Biochemist: The target is a bacterial acetyltransferase of the GNAT family, or possibly one domain of it, and the binder is an antibody Fv.

The target sequence is MSSDSAIRLRPGRASDIDAVREIERVSADRFRGTPDAWIADDEPTAPQLLAERAAQGALIVACEADDAPVASIIFRPVEDGLYIEQVDVLPSHAGRRIGAALIDAVADAARARGASALTLSTFRDVPWNAPWYARLGFEVLDVLTPGLAAIRAAHEARGLDESRRVFMRRPVL

The starting Fv is VH: QVQLVQSGAEVKKPGASVKVSCKASGYKFTSSNIVWVRQAPGQGLEWMGDLHNPNDKVFYSENFKGRVTMTRDTSTSTVYMELSSLRSEDTAVYYCARARLQDGTLTHWGQGTLVTVSS VL: DIQMTQSPSSLSASVGDRVTITCQASQDIVDELSWYQQKPGKAPKLLIYYAKLLEDGVPSRFSGSGSGQDYTLTISSLQPEDFATYYCLQTQSLPKTFGQGTKLEIK

The two are predicted to dock like this:
């Protein structure tokens, strides 16, 4: 199997949901043996939520030549931006810039919709989190807009330690 | 199958304490939160507090002013709610519920524990 | 704290009726709202989460709608087993807060 030539991005659809949930579950295994090991045991995104994102054009998958998904991204509008809710790449496909391509596809969607930025929240010090997004042009936000502050409040209500997390923004040009 | 099984009914006098247990099974105990909710006779549902398993933190309703303590025993997958300095208005059914981490919804509920406070 | 105002507090209806119950939040809760059904002597049961997503095993006659501060539970054709008390819950922020409940009685 060629590592360079087989991956293409496409809109996700209802038939992808099981594969996307498996990608989420397997990629979360990276957290085992860290202080955030509970993430590895968390349930994947609910099937009905993934179906809603797919219907809204807000699920993008990266696929091999046989159309098998190996990575996924979901997003939603928040204020004048697109908020990235989840991006995952199978460990077997890590290190091939597939995640970066998915984020760029969301930037394309933002331009088409008239959104001005991409936003997200992530762990500040986990190497495959904020440091990785920083290399992709995201900057940490010191002040949150009301929409992002609401997301932070919901995370706190669910038990996330927001003192270890940051919100980040990348303008869409 | 997800189950939450609570300890049995209790009758207490004013000024006493009660400790209700909630044993979880059928899921990984530490991958969900536990929420305590009470319901006085003929009344609505009242949130008492959250036990957040990922960070082992507890958040209490201000309505109880430090009278409630929630603890867990991960080796037995059991959560405890202790309410002290009982008053007659604490007569209620006490429920534990599993809260989904993704959205905080109360997906599974214990059968409830009636606590009656009478002189 | 986010206050949840549920209405009506009670209503009477007949089998086959369409029933609508509303919850209003004191601030935007961004669809972080769930609906529960409680029958006498029983624990509540989850019906709807994220304002509009139907929990597995819940009949399709139940639906949720709304956004921002205003949310609605609808039962499209009331069945005998639907006579119960209904509660909304906001989970946008702590403290979590329930609506006061709506008792649905047979006419």
């Amino acid at each position: 199997m060629s590592s360079d030539s087989a991956i293409r991005l496409r809109p996700g659809r209802a038939s992808d949901i099981d594969a996307v949930r498996e990608i989420e579950r397997v990629s979360a295994d990276r957290f085992r043996g860290t202080p955030d090991a509970w993430i590895a045991d968390d349930e994947p995104t609910a099937p009905q939520l993934l179906a809603e994102r797919a219907a809204q054009g807000a699920l993008i998958v990266a696929c091999e030549a046989d159309d098998a998904p190996v990575a996924s991204i979901i997003f939603r509008p928040v204020e004048d931006g697109l908020y990235i809710e989840q991006v995952d790449v199978l460990p077997s496909h890590a290190g091939r810039r597939i995640g970066a391509a998915l984020i760029d596809a969301v930037a394309d969607a933002a331009r088409a919709r008239g959104a001005s930025a991409l936003t997200l929240s992530t762990f500040r010090d986990v190497p495959w989190n904020a440091p990785w997004y920083a290399r992709l042009g995201f900057e940490v936000l010191d002040v949150l807009t009301p929409g992002l502050a609401a997301i932070r409040a919901a995370h706190e209500a669910r038990g996330l330690d927001e003192s270890r997390r940051v919100f980040m923004r990348r303008p869409v040009l | 199958q997800v189950q939450l099984v609570q300890s049995g009914a209790e009758v207490k006098k004013p000024g006493a304490s009660v400790k209700v247990s909630c044993k979880a099974s059928g899921y990984k105990f530490t991958s969900s939160n536990i929420v305590w909710v009470r319901q006085a006779p003929g009344q609505g549902l009242e949130w008492m507090g959250d036990l957040h398993n990922p960070n082992d933190k507890v958040f209490y309703s201000e309505n109880f002013k430090g009278r409630v303590t929630m603890t867990r025993d991960t080796s037995t997958s059991t959560v405890y709610m202790e309410l002290s300095s009982l008053r007659s208005e604490d007569t209620a059914v006490y429920y534990c519920a599993r809260a989904r981490l993704q959205d905080g919804t109360l997906t599974h509920w214990g059968q409830g524990t009636l606590v009656t406070v009478s002189s | 704290d986010i206050q949840m105002t549920q209405s009506p507090s009670s209503l009477s209806a007949s089998v086959g009726d369409r029933v609508t119950i509303t919850c209003q939040a004191s601030q935007d809760i961004v669809d972080e709202l769930s609906w529960y059904q409680q029958k006498p002597g029983k624990a509540p049961k989850l019906l709807i989460y994220y304002a509009k997503l139907l929990e597995d095993g819940v009949p399709s006659r139940f639906s949720g709608s709304g956004s921002g501060q205003d949310y609605t539970l609808t039962i499209s054709s009331l069945q005998p087993e639907d006579f119960a008390t209904y509660y909304c819950l906001q989970t946008q922020s702590l403290p979590k807060t329930f609506g006061q409940g709506t008792k649905l009685e047979i006419k």

Where is the site?

Structural biologist: It spans two stretches of the target. One runs from Trp38 through acidic Asp41, Asp42 and Glu43 to Glu52. The other includes helical Ala150, Ala154, Ala157 and Arg158, then Gly159 in a loop. Antibody numbering here is sequential along each chain, and heavy or light always marks a binder residue. Every structure and outcome comes from computation, with nothing measured at the bench.

Biochemist: Each variant is compared with the template, the best design so far. What happens with heavy Leu101 to Val, in CDR-H3?

Structural biologist: The leucine rests against the target's Trp38. Valine brings a large predicted loss, and the model cannot place the antibody reliably. Shorter and branched closer to the backbone, valine may fail to reach the indole ring as leucine does.

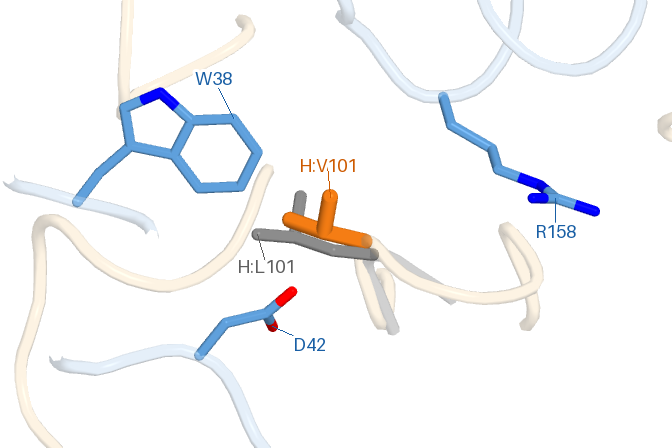
Heavy Leu101 to Val near target Trp38, Asp42 and Arg158, with the old side chain gray, the new one orange and target residues blue. Only one of the repeated predictions is pictured each time, with dashes for its possible hydrogen bonds; the discussion ignores those that don't recur across predictions.

Biochemist: And heavy Pro54 to Ala, in CDR-H2?

Structural biologist: The proline also lies against Trp38. This variant is predicted to bind more weakly. Alanine still touches the tryptophan, so the contacts offer little explanation. Proline's ring may supply more nonpolar surface or hold the loop in shape.

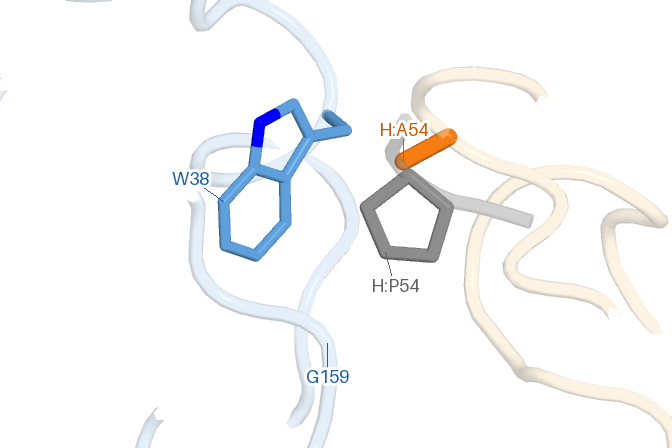
Heavy Pro54 to Ala beside target Trp38 and Gly159.

Biochemist: What about heavy His52 to Glu, in the same loop?

Structural biologist: The histidine hydrogen-bonds to the backbone of target Ala157 and sits against that residue and Gly159. The modelled interaction gets much weaker, with no dependable binding geometry. A carboxylate probably suits this patch poorly, since it is costly to strip of water and cannot donate a hydrogen bond to a backbone carbonyl.

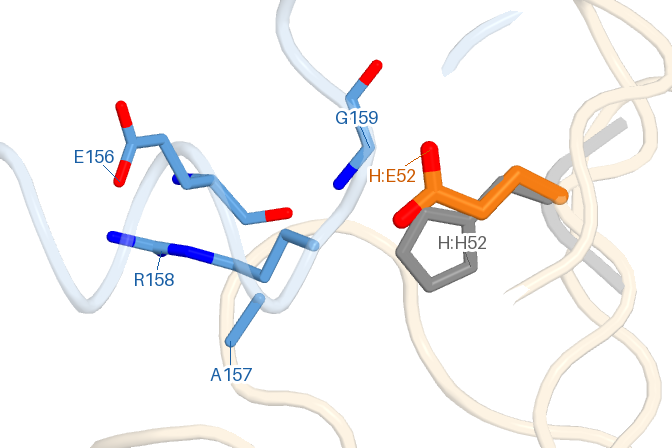
Heavy His52 to Glu, overlaid on the template's pose, with target Glu156, Ala157, Arg158 and Gly159.

Biochemist: How does heavy Lys28 to Tyr fare, in CDR-H1?

Structural biologist: The lysine lies along target Asp41 and forms a salt bridge with it. By the model, the variant is far less likely to bind, and its placement is uncertain. Tyrosine has no positive charge to offer the aspartate, which is a plausible cause.

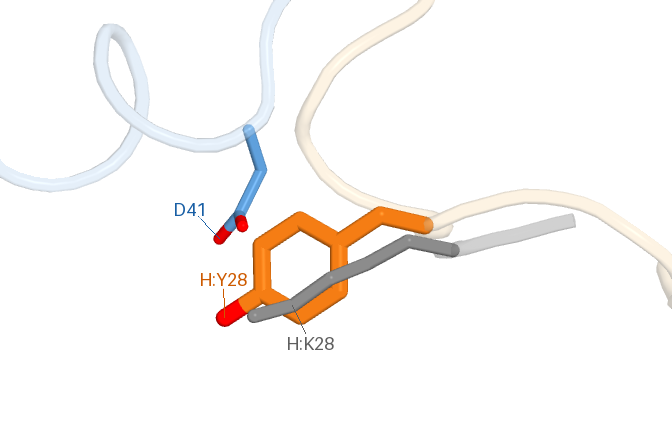
Heavy Lys28 to Tyr beside target Asp41.

Biochemist: What does light Gln92 to Arg do, in CDR-L3?

Structural biologist: The glutamine nestles against target Ala150 and hydrogen-bonds to its backbone, while its own main chain bonds to that of Ala154. The predicted loss is large, and no trustworthy complex emerges. Arginine may be too long and too charged for this alanine-rich helix face. The starting design remains the template.

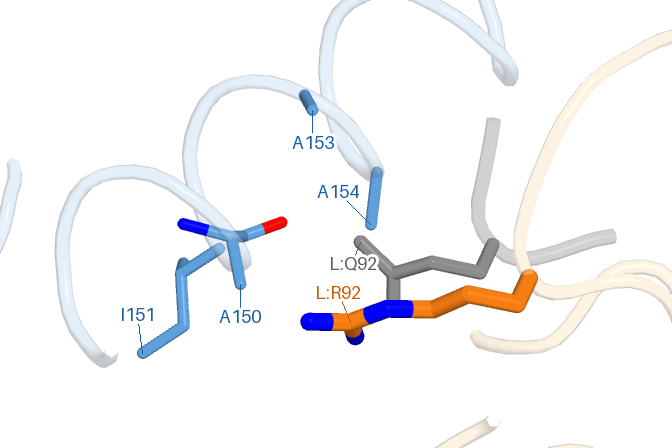
Light Gln92 to Arg near target Ala150, Ile151, Ala153 and Ala154.

Biochemist: What about heavy His52 to Phe?

Structural biologist: The histidine, again, has its hydrogen bond to Ala157 and its contact with Ala157 and Gly159. This variant is predicted to bind far more tightly and becomes the template. Phenylalanine gives up the hydrogen bond but covers Ala157, Arg158 and Gly159. Taken with the glutamate result, that suggests a nonpolar ring across this helix end is worth more than a polar group.

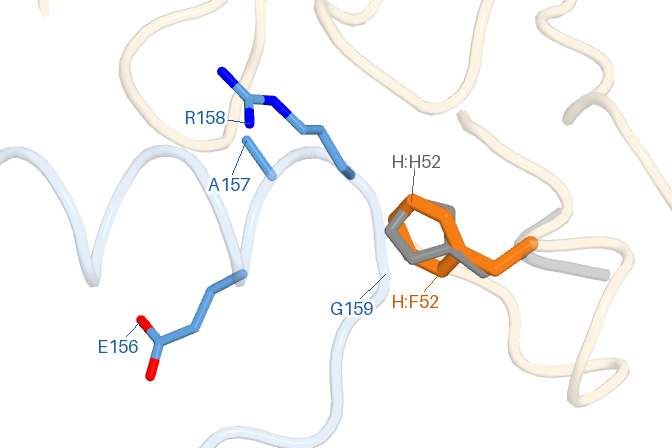
Heavy His52 to Phe with target Glu156, Ala157, Arg158 and Gly159.

Biochemist: And light Leu94 to Met, in CDR-L3?

Structural biologist: The leucine leans on target Ala157. Predicted binding is essentially unchanged, so leucine stays. Methionine keeps that contact, although heavy Phe52 loses its own with Ala157. Either greasy side chain seems able to cover the alanine's methyl group.

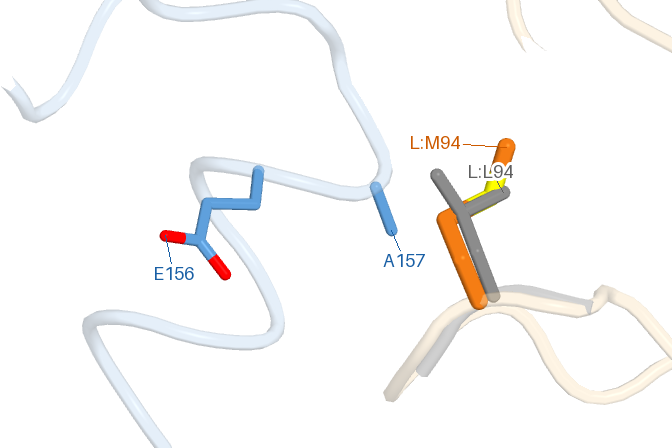
Light Leu94 to Met near target Glu156 and Ala157.

Biochemist: What about light Leu94 to Gly?

Structural biologist: Starting from the same leucine against Ala157, the modelled interaction gets weaker. Glycine only grazes that alanine, and light Gln92 no longer sits snugly on Ala150, though light Tyr49 gains contact with target Ala46. The position probably needs nonpolar bulk, and glycine may also loosen the loop.

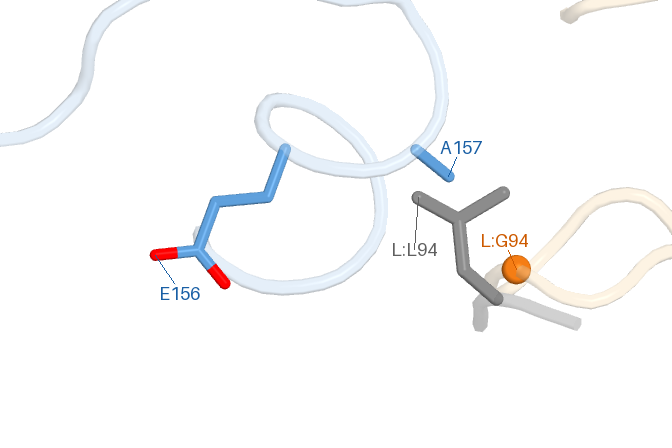
Light Leu94 to Gly near target Glu156 and Ala157.

Biochemist: How does heavy Leu101 to Pro compare?

Structural biologist: In this template the leucine touches both Trp38 and Asp42 of the target. Proline gives a predicted loss. It leaves Trp38 and merely brushes Asp42 and Arg158. Heavy Phe52 slips off Ala157, while light Tyr49 again meets Ala46. Like valine, proline may lack the reach to cover the tryptophan.

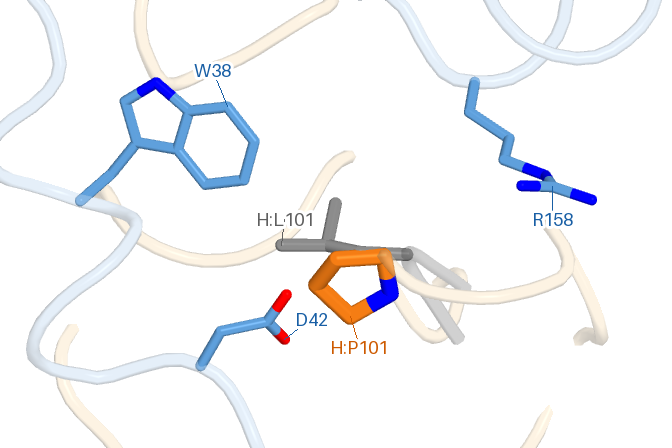
Heavy Leu101 to Pro near target Trp38, Asp42 and Arg158.

Biochemist: What happens with heavy Asn55 to Gln together with heavy Gln102 to Lys?

Structural biologist: The asparagine, in CDR-H2, hydrogen-bonds to the backbone of target Gly159. The glutamine, in CDR-H3, bonds to the backbone of Glu43 and Pro44, and its main chain bonds to Arg158. The pair yields a predicted gain, and both replacements enter the template.

Heavy Gln55 keeps the bond to Gly159 and also lies against it. Heavy Lys102 forms a salt bridge with Asp42, runs along Pro44 and Thr45, and retains the bonds to Glu43 and Arg158. Light Tyr49 picks up Ala46 too. A positive charge should suit this acidic loop, but neither replacement appears alone, so the credit cannot be divided.

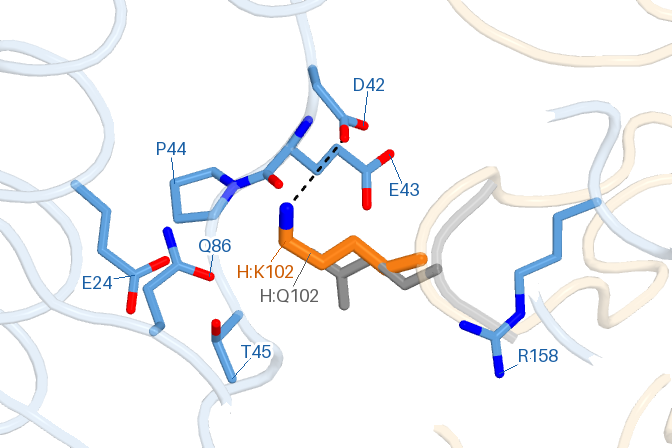
Heavy Gln102 to Lys with target Glu24, Asp42, Glu43, Pro44, Thr45, Gln86 and Arg158.

Biochemist: And heavy Gly104 to Gln, in CDR-H3?

Structural biologist: The glycine has only a glancing contact with target Arg158. The variant is less likely to bind, by the model. Glutamine does settle against Arg158, but the contacts around CDR-H2 shift. Heavy Phe52 and Gln55 reach Trp38 and heavy Phe59 meets Gly159, while Phe52 loses Ala157 and Gln55 loses its hold on Gly159. The added bulk may push the neighbouring loop away from a better fit.

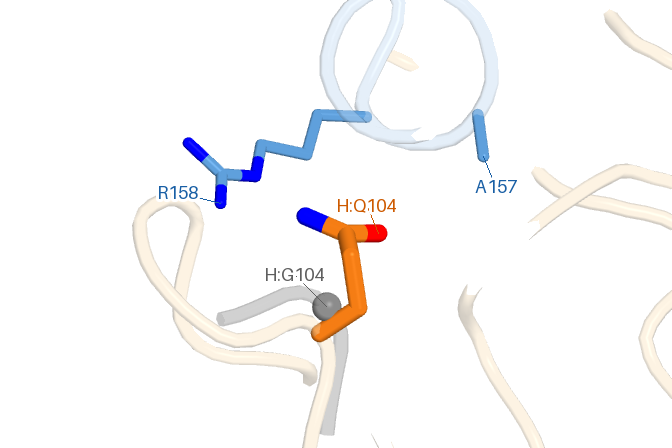
Heavy Gly104 to Gln near target Ala157 and Arg158.

Biochemist: What about heavy Ser31 to Val, in CDR-H1?

Structural biologist: The serine sits against target Asp41. The modelled interaction stays about level, so serine is kept. Valine touches Trp38 as well as Asp41, and light Glu32 gains contact with Ala154. Perhaps the extra nonpolar contact is offset by placing methyl groups beside a carboxylate.

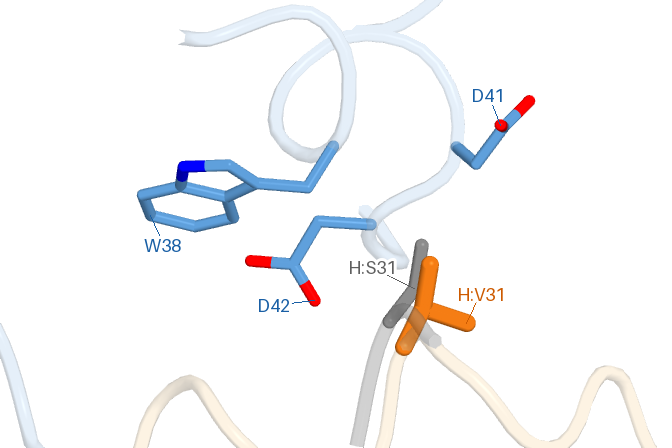
Heavy Ser31 to Val near target Trp38, Asp41 and Asp42.

Biochemist: What does light Val30 to Tyr do, in CDR-L1?

Structural biologist: The valine scarcely reaches target Ala150. With tyrosine the antibody is predicted to bind more tightly, and this becomes the template. The tyrosine rests on Ala150, and light Glu32 meets Ala154. That second contact also appears with heavy Val31, without benefit, so the likelier explanation is the larger ring spanning a gap to the helix.

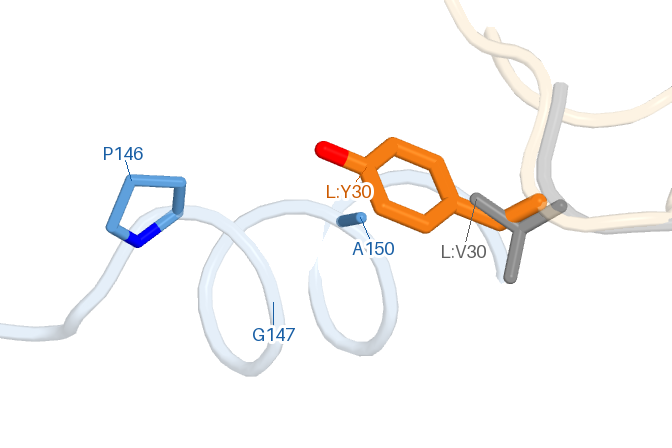
Light Val30 to Tyr near target Pro146, Gly147 and Ala150.

Biochemist: And heavy Ser31 to Val on this template?

Structural biologist: The serine still touches Asp41. There is again no appreciable predicted change, and serine stays. Valine adds Trp38 as before, a reminder that an extra contact need not improve a design.

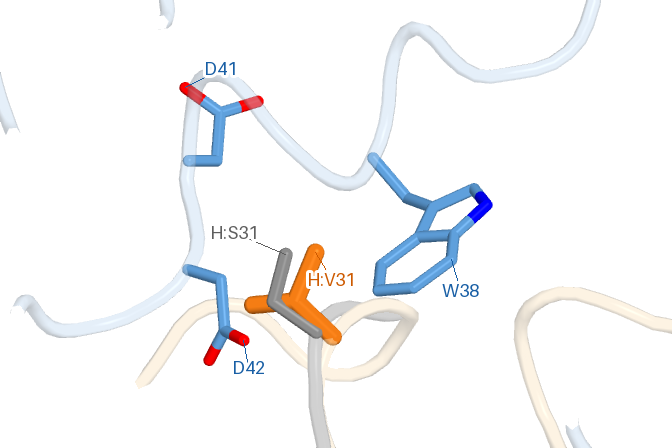
Heavy Ser31 to Val with target Trp38, Asp41 and Asp42.

Biochemist: What about light Thr91 to Tyr together with light Gln92 to Ser, in CDR-L3?

Structural biologist: The threonine just skims target Ala154 and Ala157. The glutamine has its close fit and hydrogen bond at Ala150, plus the main-chain bond to Ala154. Together the replacements give a predicted loss.

Tyrosine only brushes Ala157, and serine keeps just the main-chain bond. Light Glu32 leaves Ala154 and light Lys96 loses a hydrogen bond to the Ala157 backbone, although the main chain of heavy Leu101 gains one to Arg158. Serine may be too short to reach Ala150, or tyrosine may disturb its neighbours. This variant cannot separate the two.

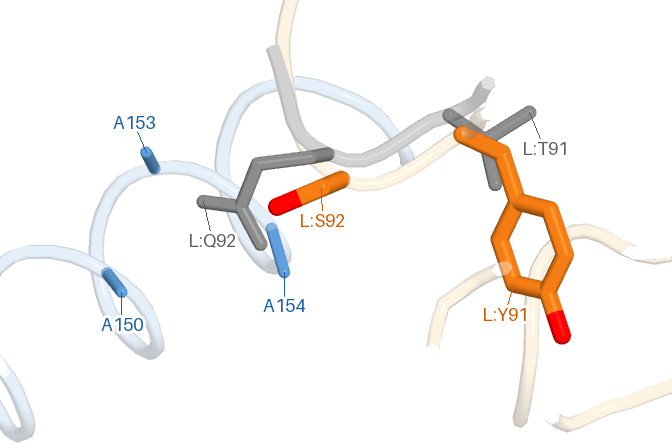
Light Gln92 to Ser and light Thr91 to Tyr near target Ala150, Ala153 and Ala154.

Biochemist: Which design comes out best overall?

Structural biologist: The one carrying heavy His52 to Phe, heavy Asn55 to Gln, heavy Gln102 to Lys and light Val30 to Tyr. It is predicted to bind far more tightly than the starting antibody, and the model is confident of its interface.

Its sequence is VH: QVQLVQSGAEVKKPGASVKVSCKASGYKFTSSNIVWVRQAPGQGLEWMGDLFNPQDKVFYSENFKGRVTMTRDTSTSTVYMELSSLRSEDTAVYYCARARLKDGTLTHWGQGTLVTVSS VL: DIQMTQSPSSLSASVGDRVTITCQASQDIYDELSWYQQKPGKAPKLLIYYAKLLEDGVPSRFSGSGSGQDYTLTISSLQPEDFATYYCLQTQSLPKTFGQGTKLEIK

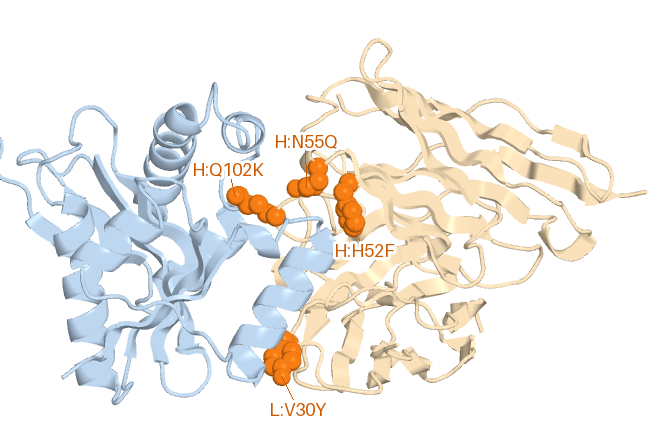
The whole final complex, with the target pale blue, the binder pale orange and side chains that differ from the start as orange spheres.

Biochemist: So what does this target want from a binder?

Structural biologist: The predictions favor positive charges facing its acidic stretch: heavy Lys28 at Asp41 and, with less certain credit, heavy Lys102 at Asp42. They favor heavy Leu101 and Pro54 against Trp38. Along the alanine-rich helix they favor aromatic rings, heavy Phe52 over Ala157 to Gly159 and light Tyr30 on Ala150, with leucine or methionine at light 94 and glutamine at light 92 to bond with the backbone.

The modelled interface also has salt bridges from heavy Arg98 to Glu43, light Glu32 to Arg158 and light Lys52 to Glu52, though no variant replaces those residues. Heavy 31 accepts serine or valine.

The predictions argue against glutamate at heavy 52, arginine at light 92, tyrosine in place of heavy Lys28 and glutamine in place of heavy Gly104. They also disfavor shortening the nonpolar side chains at heavy 54, heavy 101 and light 94.